Side-chain swaps in an antibody Fv against an Acidimicrobiia cupin protein

The binder covers a patch of strands and an adjoining glycine-containing loop on a cupin domain-containing protein from an Acidimicrobiia bacterium. This surface mixes nonpolar side chains, including a tryptophan, with acidic and basic ones. All structures and effects described here come from a prediction model, and real binding may differ.

Target sequence: MPVIRLEEMPEIAQTGPGLDTIIMKKVIGSSKSDPSFTGPDDTSSLSITHVRVWGQLRRTICNESDRVLFIVEGGGVALVGYEPPQGFKSGDFILIPKGTPYECEGDFTYLVINSPAYREGTDFPA

Starting antibody Fv: VH: EVQLVQSGGGLVQPGRSLRLSCTASGFRFFFARMSWVRQAPGKGLEWVGFIDSEALGGTTEYAASVKGRFTISRDDSKSIAYLQMNSLKTEDTAVYYCTRIGRSLAYWGQGTLVTVSS VL: DVVMTQSPLSLPVTPGEPASISCRSSQSLLLYEGYYSLDWYLQKPGQSPQLLIYLARNRASGVPDRFSGSGSGTDFTLKISRVEAEDVGVYYCMQINKDYTVTFGPGTKVDIK

This is the structural model for those sequences.
């Protein structure tokens, strides 16, 4: 389907103690490499997930995909690699090259765009 | 493990000033939005104010009952949040708690008693 | 401003019996798609408040299964299925607004008969 409607995508929720709540809807990806992807269009070249966050994206690293976070709404603070912390807001893009650890905290909604598509088991604590 | 250890407090006369400190450990303080909550003797909990992370400009907001008299500040190099209380009134007598504010108040300091009495 | 109310304000209990506390807000606490910004806190005598329930329904780490939260919109309930002596204290509901201003309910004092 050339038009994918976010409201039709299944919700995947992680509710953490106190400070971190993460609600995902996977829109584009690969069901072969990511079993939790059940969307209508299946590709290995990129993935896109809509994410709502209240709290923390804990420090993580992916060695296989370049990652872009496009901030749809809200804001927060990002620490990417070893750069100084930076505030972000709606309309901003955060580039996270593969092999670069990152973390965020805030009350925000974003699209995470991976190239190639996210593969299960490739996000590690850093 | 997250810890918020408070210091300061004590007995002061009306019109005087006092500064409370809250020393944080167990998390990256520069990410945190910090808040103060107070409880008058025999009363319920009352929010006092917050201070945002420095990366977001370190902005503050206050409850109407303390605005103009209280100032929240932070020192990220020491992981300390401060509550500066000026022009103290007897109705400011309370136990003051620091907390890390997010969608919940999951982490609380031990509380510091401030008594304002002549 | 969001106004928070609780009922009852005082709740004498017998150990082993259930207890129920109601919280109401002056406006919807909806955050996102069925998630509500409503917490429950317990303050035991002489202690700091502790988080029991967040986002209306989720137990915080280490909170016993006898505590449960429910509700939606403006009406929320905390239930204790079997009260124990250690559950004595004051229970507060709380909301955090989108601008991070905070409102507590007046508290419900739970005490042994």
């Amino acid at each position: 389907m050339p038009v994918i409607r976010l409201e039709e995508m299944p919700e995947i929720a992680q509710t953490g103690p106190g400070l971190d709540t993460i609600i995902m809807k996977k829109v584009i990806g690969s069901s072969k490499s990511d079993p939790s992807f059940t969307g209508p269009d299946d590709t290995s070249s990129l993935s896109i997930t809509h994410v709502r966050v209240w709290g923390q994206l804990r420090r993580t690293i992916c060695n296989e995909s370049d990652r872009v976070l496009f901030i749809v709404e809200g804001g927060g603070v990002a620490l990417v690699g070893y750069e100084p912390p930076q505030g972000f807001k709606s309309g901003d893009f955060i580039l996270i090259p593969k092999g670069t650890p990152y973390e965020c905290e805030g009350d925000f909604t974003y699209l995470v765009i991976n190239s190639p598509a996210y593969r299960e088991g490739t996000d590690f604590p850093a | 493990e997250v810890q918020l250890v408070q210091s300061g407090g004590g007995l002061v006369q009306p019109g005087r000033s006092l500064r409370l400190s809250c020393t944080a450990s167990g998390f990256r303080f520069f990410f945190a939005r910090m808040s103060w909550v107070r409880q008058a003797p025999g009363k319920g909990l009352e929010w006092v104010g917050f201070i945002d992370s420095e990366a977001l400009g370190g902005t503050t907001e206050y409850a109407a009952s303390v605005k103009g008299r209280f100032t929240i500040s932070r020192d990220d190099s020491k992981s300390i949040a401060y509550l500066q209380m000026n022009s103290l009134k007897t109705e400011d007598t309370a136990v003051y708690y620091c907390t890390r504010i997010g969608r919940s108040l999951a982490y609380w300091g031990q509380g510091t008693l401030v008594t304002v009495s002549s | 401003d969001v106004v928070m109310t609780q009922s009852p304000l005082s709740l004498p209990v017998t150990p082993g019996e259930p207890a129920s506390i109601s919280c109401r807000s002056s406006q919807s606490l909806l955050l996102y798609e069925g998630y509500y910004s409503l917490d429950w806190y317990l303050q035991k005598p002489g202690q700091s408040p502790q988080l029991l329930i967040y986002l209306a329904r989720n137990r915080a780490s280490g909170v016993p299964d006898r505590f449960s939260g429910s509700g939606s919109g403006t009406d929320f309930t905390l239930k204790i299925s079997r009260v124990e002596a250690e559950d004595v204290g004051v229970y507060y509901c709380m909301q955090i607004n989108k601008d991070y201003t905070v409102t507590f309910g007046p508290g419900t004092k739970v005490d042994i008969k």

Numbering is sequential along each chain. Binder residues are marked heavy or light, and all others belong to the target. Each step makes one or two swaps in the baseline, the best design so far, and is compared with it.

Step 1 tests the variant light L55F + light Y100F, and predicted affinity increases over the starting design. In CDR-L2, light L55 touches only T21, whereas phenylalanine also reaches W54. In CDR-L3, light position 100 loses its hydroxyl and its hydrogen bond to D107, but the ring rests against that residue. Heavy R100 loses contact with L19. Added aromatic packing may help, although neither swap can be credited individually. Both are carried into the new baseline.

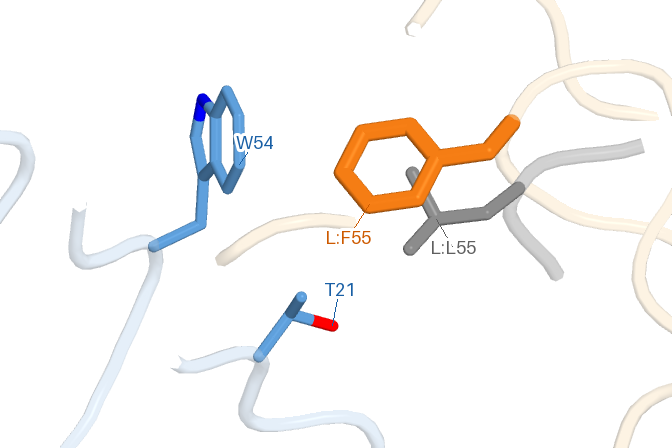
Light L55F is shown near T21 and W54, with the old side chain gray, the new one orange and target residues blue. Here and below, any dashes link polar atoms that lie close in one sampled model; the discussion ignores those that don't recur across predictions.

In step 2, heavy F30L + light Y35R lowers predicted binding. Leucine keeps the contact that heavy F30, in CDR-H1, makes with P85. In CDR-L1, light Y35 hydrogen-bonds to E11 and lies against I23 and W54; arginine forms a salt bridge with E11 and keeps I23 but loses W54. Heavy F31 also loses C104. The new charge pair may not repay the lost packing, though either swap could be responsible.

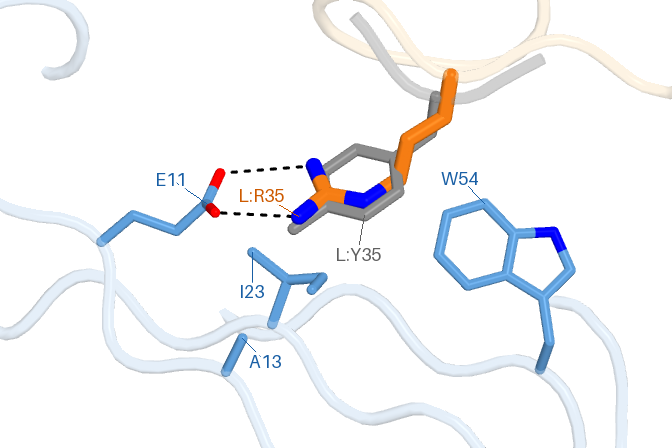
Light Y35R is shown with E11, A13, I23 and W54.

Step 3 is heavy F31W + light F55M, and the predicted result is far worse. In the baseline, heavy F31 of CDR-H1 sits against V77, E103, C104 and E105, while light F55 spans T21 and W54. The variant has no reliable modelled placement, so its contacts are unknown. Tryptophan may crowd the first site, or flexible methionine may fit the second poorly.

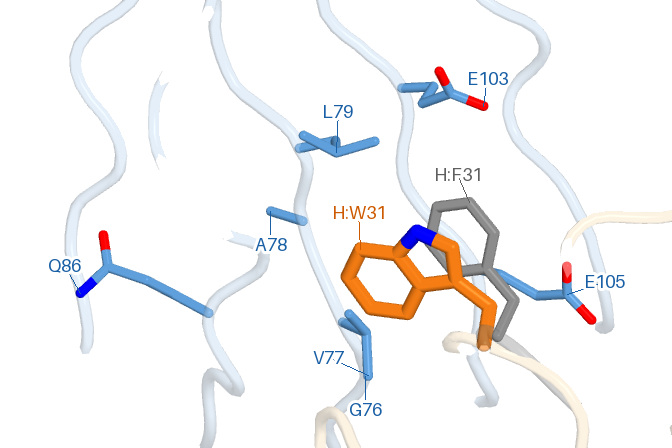
Heavy F31W, laid onto the earlier design's pose, is shown near V77, L79, E103 and E105.

Adding heavy F30Y + heavy R103S in step 4 should make binding much weaker. The first swap puts a hydroxyl on the ring that meets P85. The second replaces the long, charged CDR-H3 side chain that lies on W54 with a short polar one. The model cannot place this variant with confidence, and the pair does not separate the two effects.

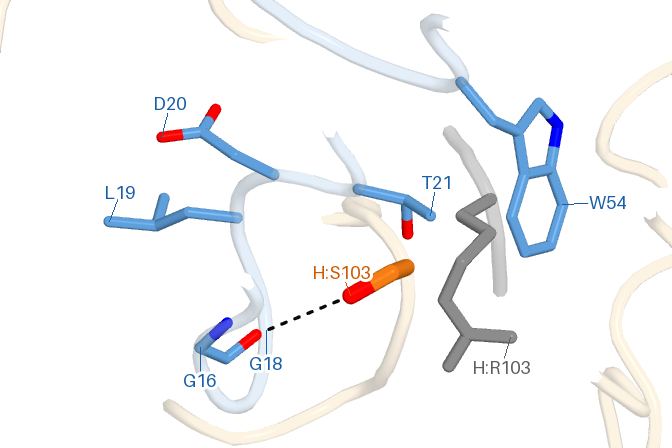
Heavy R103S is shown with W54 and the target segment around G18 and L19.

For step 5, the model suggests that heavy R103Q alone leaves affinity far lower than before. Again no dependable pose emerges. Arginine can lay its flat, positively charged end against a tryptophan ring such as W54, whereas glutamine is shorter and neutral. The result points to a need for arginine's reach or charge, and suggests that heavy R103S could account for the preceding loss.

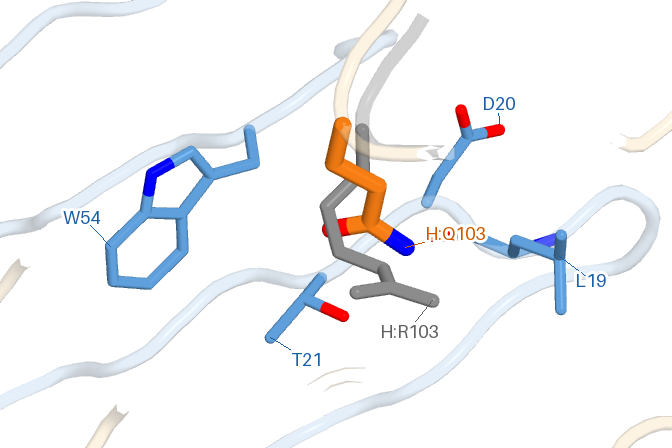
Heavy R103Q, laid onto the earlier design's pose, is shown with L19, D20, T21 and W54.

The step 6 variant, light T101I, roughly matches the baseline in predicted affinity. Neither threonine nor isoleucine at this CDR-L3 position makes a steady contact with the target, which probably explains why polarity matters little here. Heavy R100 regains L19 without evident benefit, and the swap is not kept.

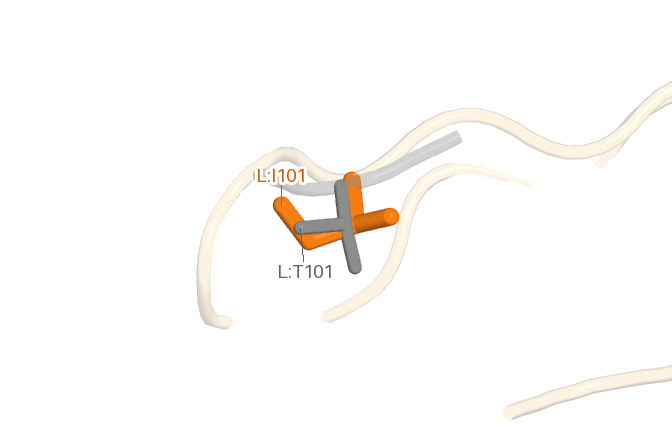
Light T101I is shown with no target residue close enough to be drawn.

In step 7, light F55V sharply lowers predicted binding. Phenylalanine touches both T21 and W54, while the valine variant cannot be positioned reliably. Valine is still nonpolar, but it is short and branches next to the backbone, so it may fail to fill the space between the two target residues.

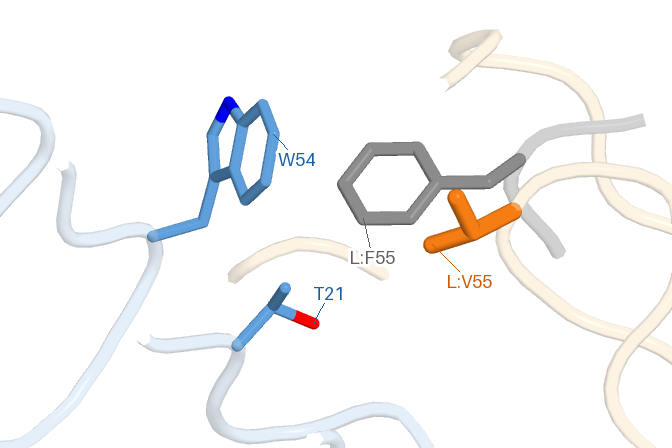
Light F55V is shown with T21 and W54.

Step 8 is heavy G102T, and the prediction is no appreciable difference. The CDR-H3 glycine has no steady target contact, and threonine adds a hydrogen bond to the backbone of G18. A polar group must give up water to form such a bond, which may cancel the gain. Glycine stays in the baseline.

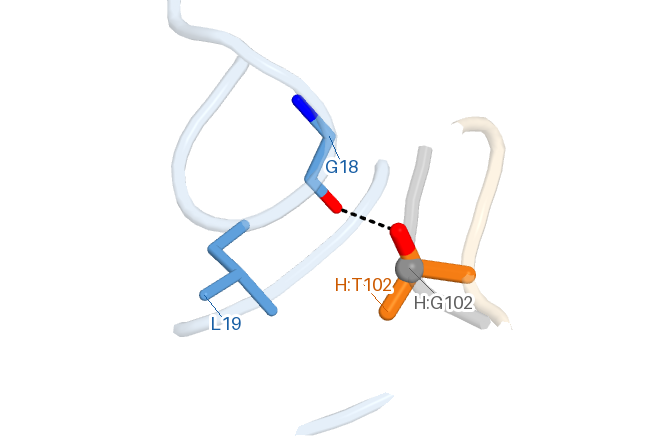
Heavy G102T is shown with G18 and L19.

Adding heavy L56T + light L31Y in step 9 should weaken binding greatly. Heavy L56, in CDR-H2, covers G76 and V77, and light L31, in CDR-L1, rests on W54. One nonpolar contact thus receives a smaller, polar side chain and the other a bulkier one. Either could disturb the fit, but the modelled complex is too uncertain to show how.

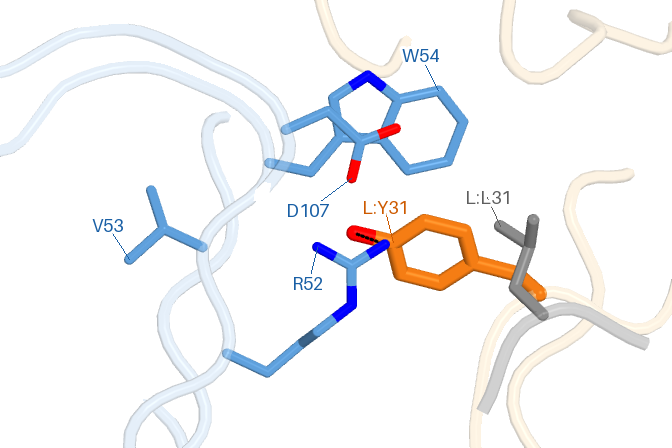
Light L31Y is shown with R52, V53, W54 and D107.

For step 10, the model suggests that heavy F30W leaves affinity lower than before. Tryptophan keeps the contact with P85 and adds one with L79, so the contacts do not explain the decline. A larger ring that touches more of the target is not necessarily favored.

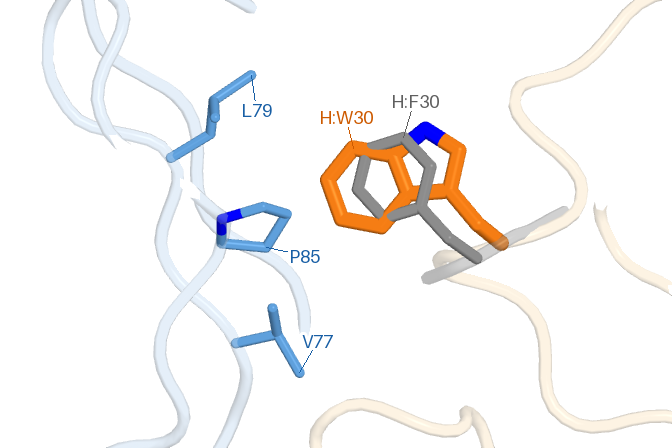
Heavy F30W is shown with V77, L79 and P85.

The step 11 variant, heavy F31M, has higher predicted affinity than the baseline. Methionine retains V77, E103, C104 and E105 and also reaches L79. Its flexible, unbranched chain probably follows this strand surface better than a rigid ring does. CDR-H3 gains contacts too: heavy R100 meets L19, heavy R103 meets G18, and heavy S104 hydrogen-bonds to the G18 backbone. The swap joins light L55F + light Y100F in the baseline.

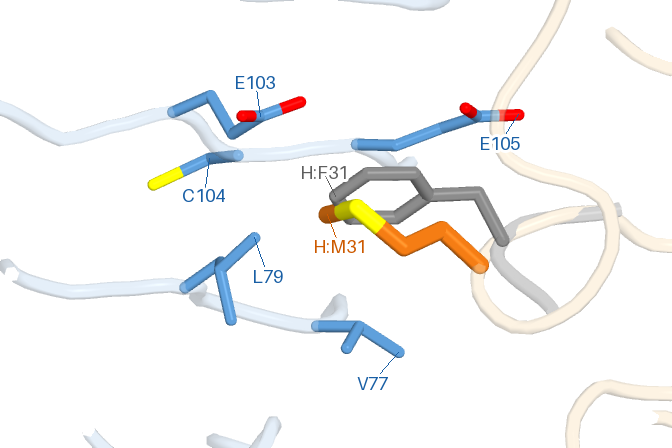
Heavy F31M is shown with V77, L79, E103, C104 and E105.

In step 12, heavy G102K + light N58I keeps predicted binding about steady. Where glycine only grazes G18 and L19, lysine hydrogen-bonds to the G18 backbone and forms a salt bridge with D20. In CDR-L2, isoleucine gives up the asparagine's marginal contact with T15. L19 gains heavy A106, light L51 and light Y54 as neighbors but loses heavy R100. Heavy M31 also loses E105, and heavy R103 loses a backbone hydrogen bond to G18. Gains and losses appear to offset each other, and neither swap is kept.

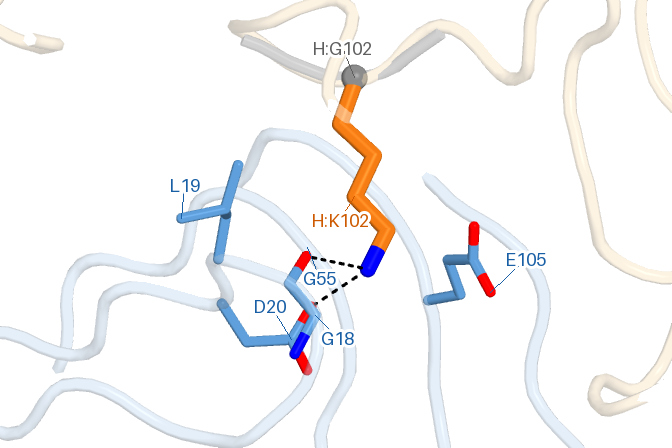
Heavy G102K is shown with G18, L19, D20, G55 and E105.

Step 13 is heavy S104G, and the predicted result is worse. The CDR-H3 serine sits against P17 and hydrogen-bonds to the G18 backbone, whereas glycine merely brushes L19. Heavy R103 also loses its packing on G18 and a salt bridge with D107, and light Y35 loses W54. These wider changes suggest that the serine helps hold CDR-H3 in register with the target loop.

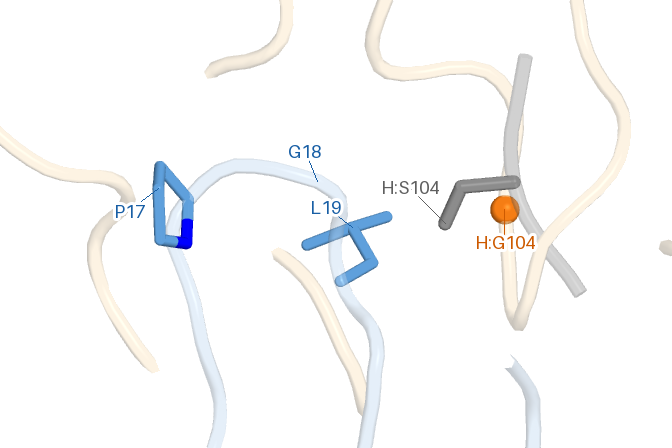
Heavy S104G is shown with P17, G18 and L19.

Adding light L31Y alone in step 14 should make binding weaker. Tyrosine keeps the leucine's contact with W54, reaches R52 and hydrogen-bonds to D107. However, heavy R103 loses both its packing and its backbone bond at G18, and heavy M31 loses E105. The larger ring may win local contacts by displacing the rest of the interface. The decline is milder than in step 9, which hints that heavy L56T contributes there, although the baselines differ.

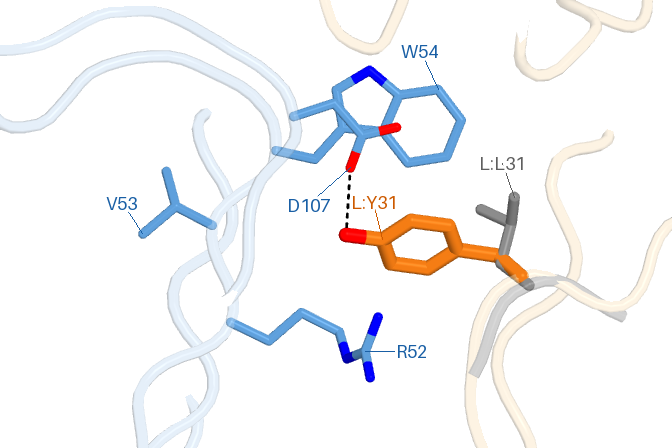
Light L31Y is shown with R52, V53, W54 and D107.

For step 15, the model suggests that heavy G102K + light F55L leaves affinity about where it was. Lysine again binds the G18 backbone and D20, with the same surrounding gains and losses as in step 12. Leucine at light position 55 now touches both T21 and W54, as phenylalanine does. An aromatic ring therefore seems dispensable in this setting, and the gain in step 1 cannot simply be assigned to it. The baseline is unchanged.

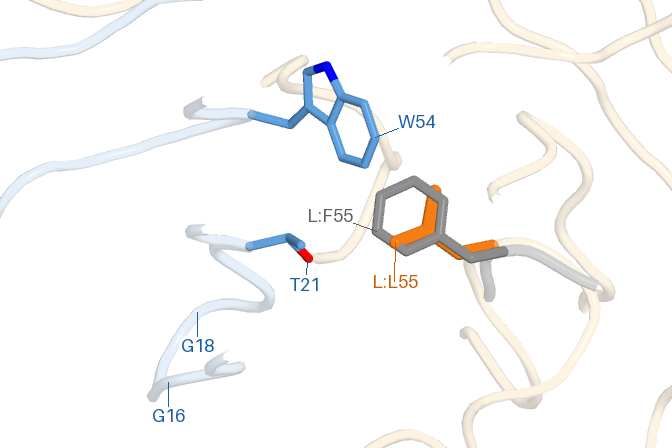
Light F55L is shown with G16, G18, T21 and W54.

The step 16 variant, heavy G102N + light L31T, has far lower predicted affinity than the baseline. Asparagine makes only glancing contacts with G18, D20, W54 and G55, and threonine loses the leucine's hold on W54. The binder shifts, bringing heavy R103 near the like-charged R52 and breaking its backbone bond to G18. Because heavy position 102 tolerates threonine and lysine, light L31T is the likelier cause, though it is not tested alone.

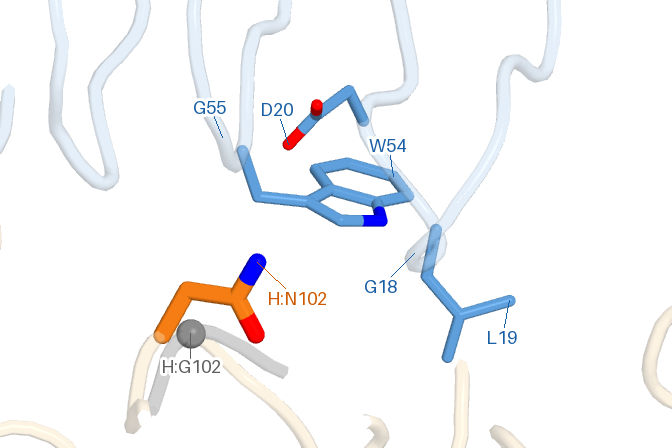
Heavy G102N is shown with G18, L19, D20, W54 and G55.

The best design overall is that of step 11, carrying heavy F31M + light L55F + light Y100F. Its predicted binding is far better than that of the starting design, and its interface is modelled with confidence.

Final design: VH: EVQLVQSGGGLVQPGRSLRLSCTASGFRFFMARMSWVRQAPGKGLEWVGFIDSEALGGTTEYAASVKGRFTISRDDSKSIAYLQMNSLKTEDTAVYYCTRIGRSLAYWGQGTLVTVSS VL: DVVMTQSPLSLPVTPGEPASISCRSSQSLLLYEGYYSLDWYLQKPGQSPQLLIYFARNRASGVPDRFSGSGSGTDFTLKISRVEAEDVGVYYCMQINKDFTVTFGPGTKVDIK

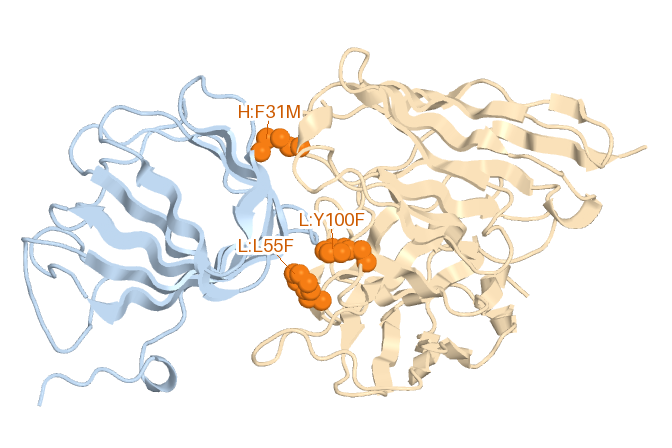
The final complex is shown with the target pale blue, the binder pale orange and the side chains that differ from the start as orange spheres.

On this target, the predictions favor close packing around W54. That means arginine at heavy 103, which also pairs with D107, leucine at light 31, and phenylalanine or possibly leucine at light 55. Tyrosine at light 35 and phenylalanine at light 100 belong to the favored design, though neither is assessed in isolation. On the strands around V77, L79 and P85, the predictions favor flexible methionine at heavy 31, beside phenylalanine at heavy 30 and leucine at heavy 56. The P17 and G18 loop is best met by serine at heavy 104. Salt bridges from heavy R28 to E103, heavy R100 to E105 and light E33 to K25 complete the modelled interface but remain untested.

The predictions disfavor shortening the side chains around W54, removing the serine at heavy 104, and placing larger rings at heavy 30 or light 31. Extra polar contacts from heavy 102 bring no clear predicted gain, nor does a more nonpolar side chain at light 101. A new hydrogen bond or salt bridge is best judged by whether the existing packing survives it.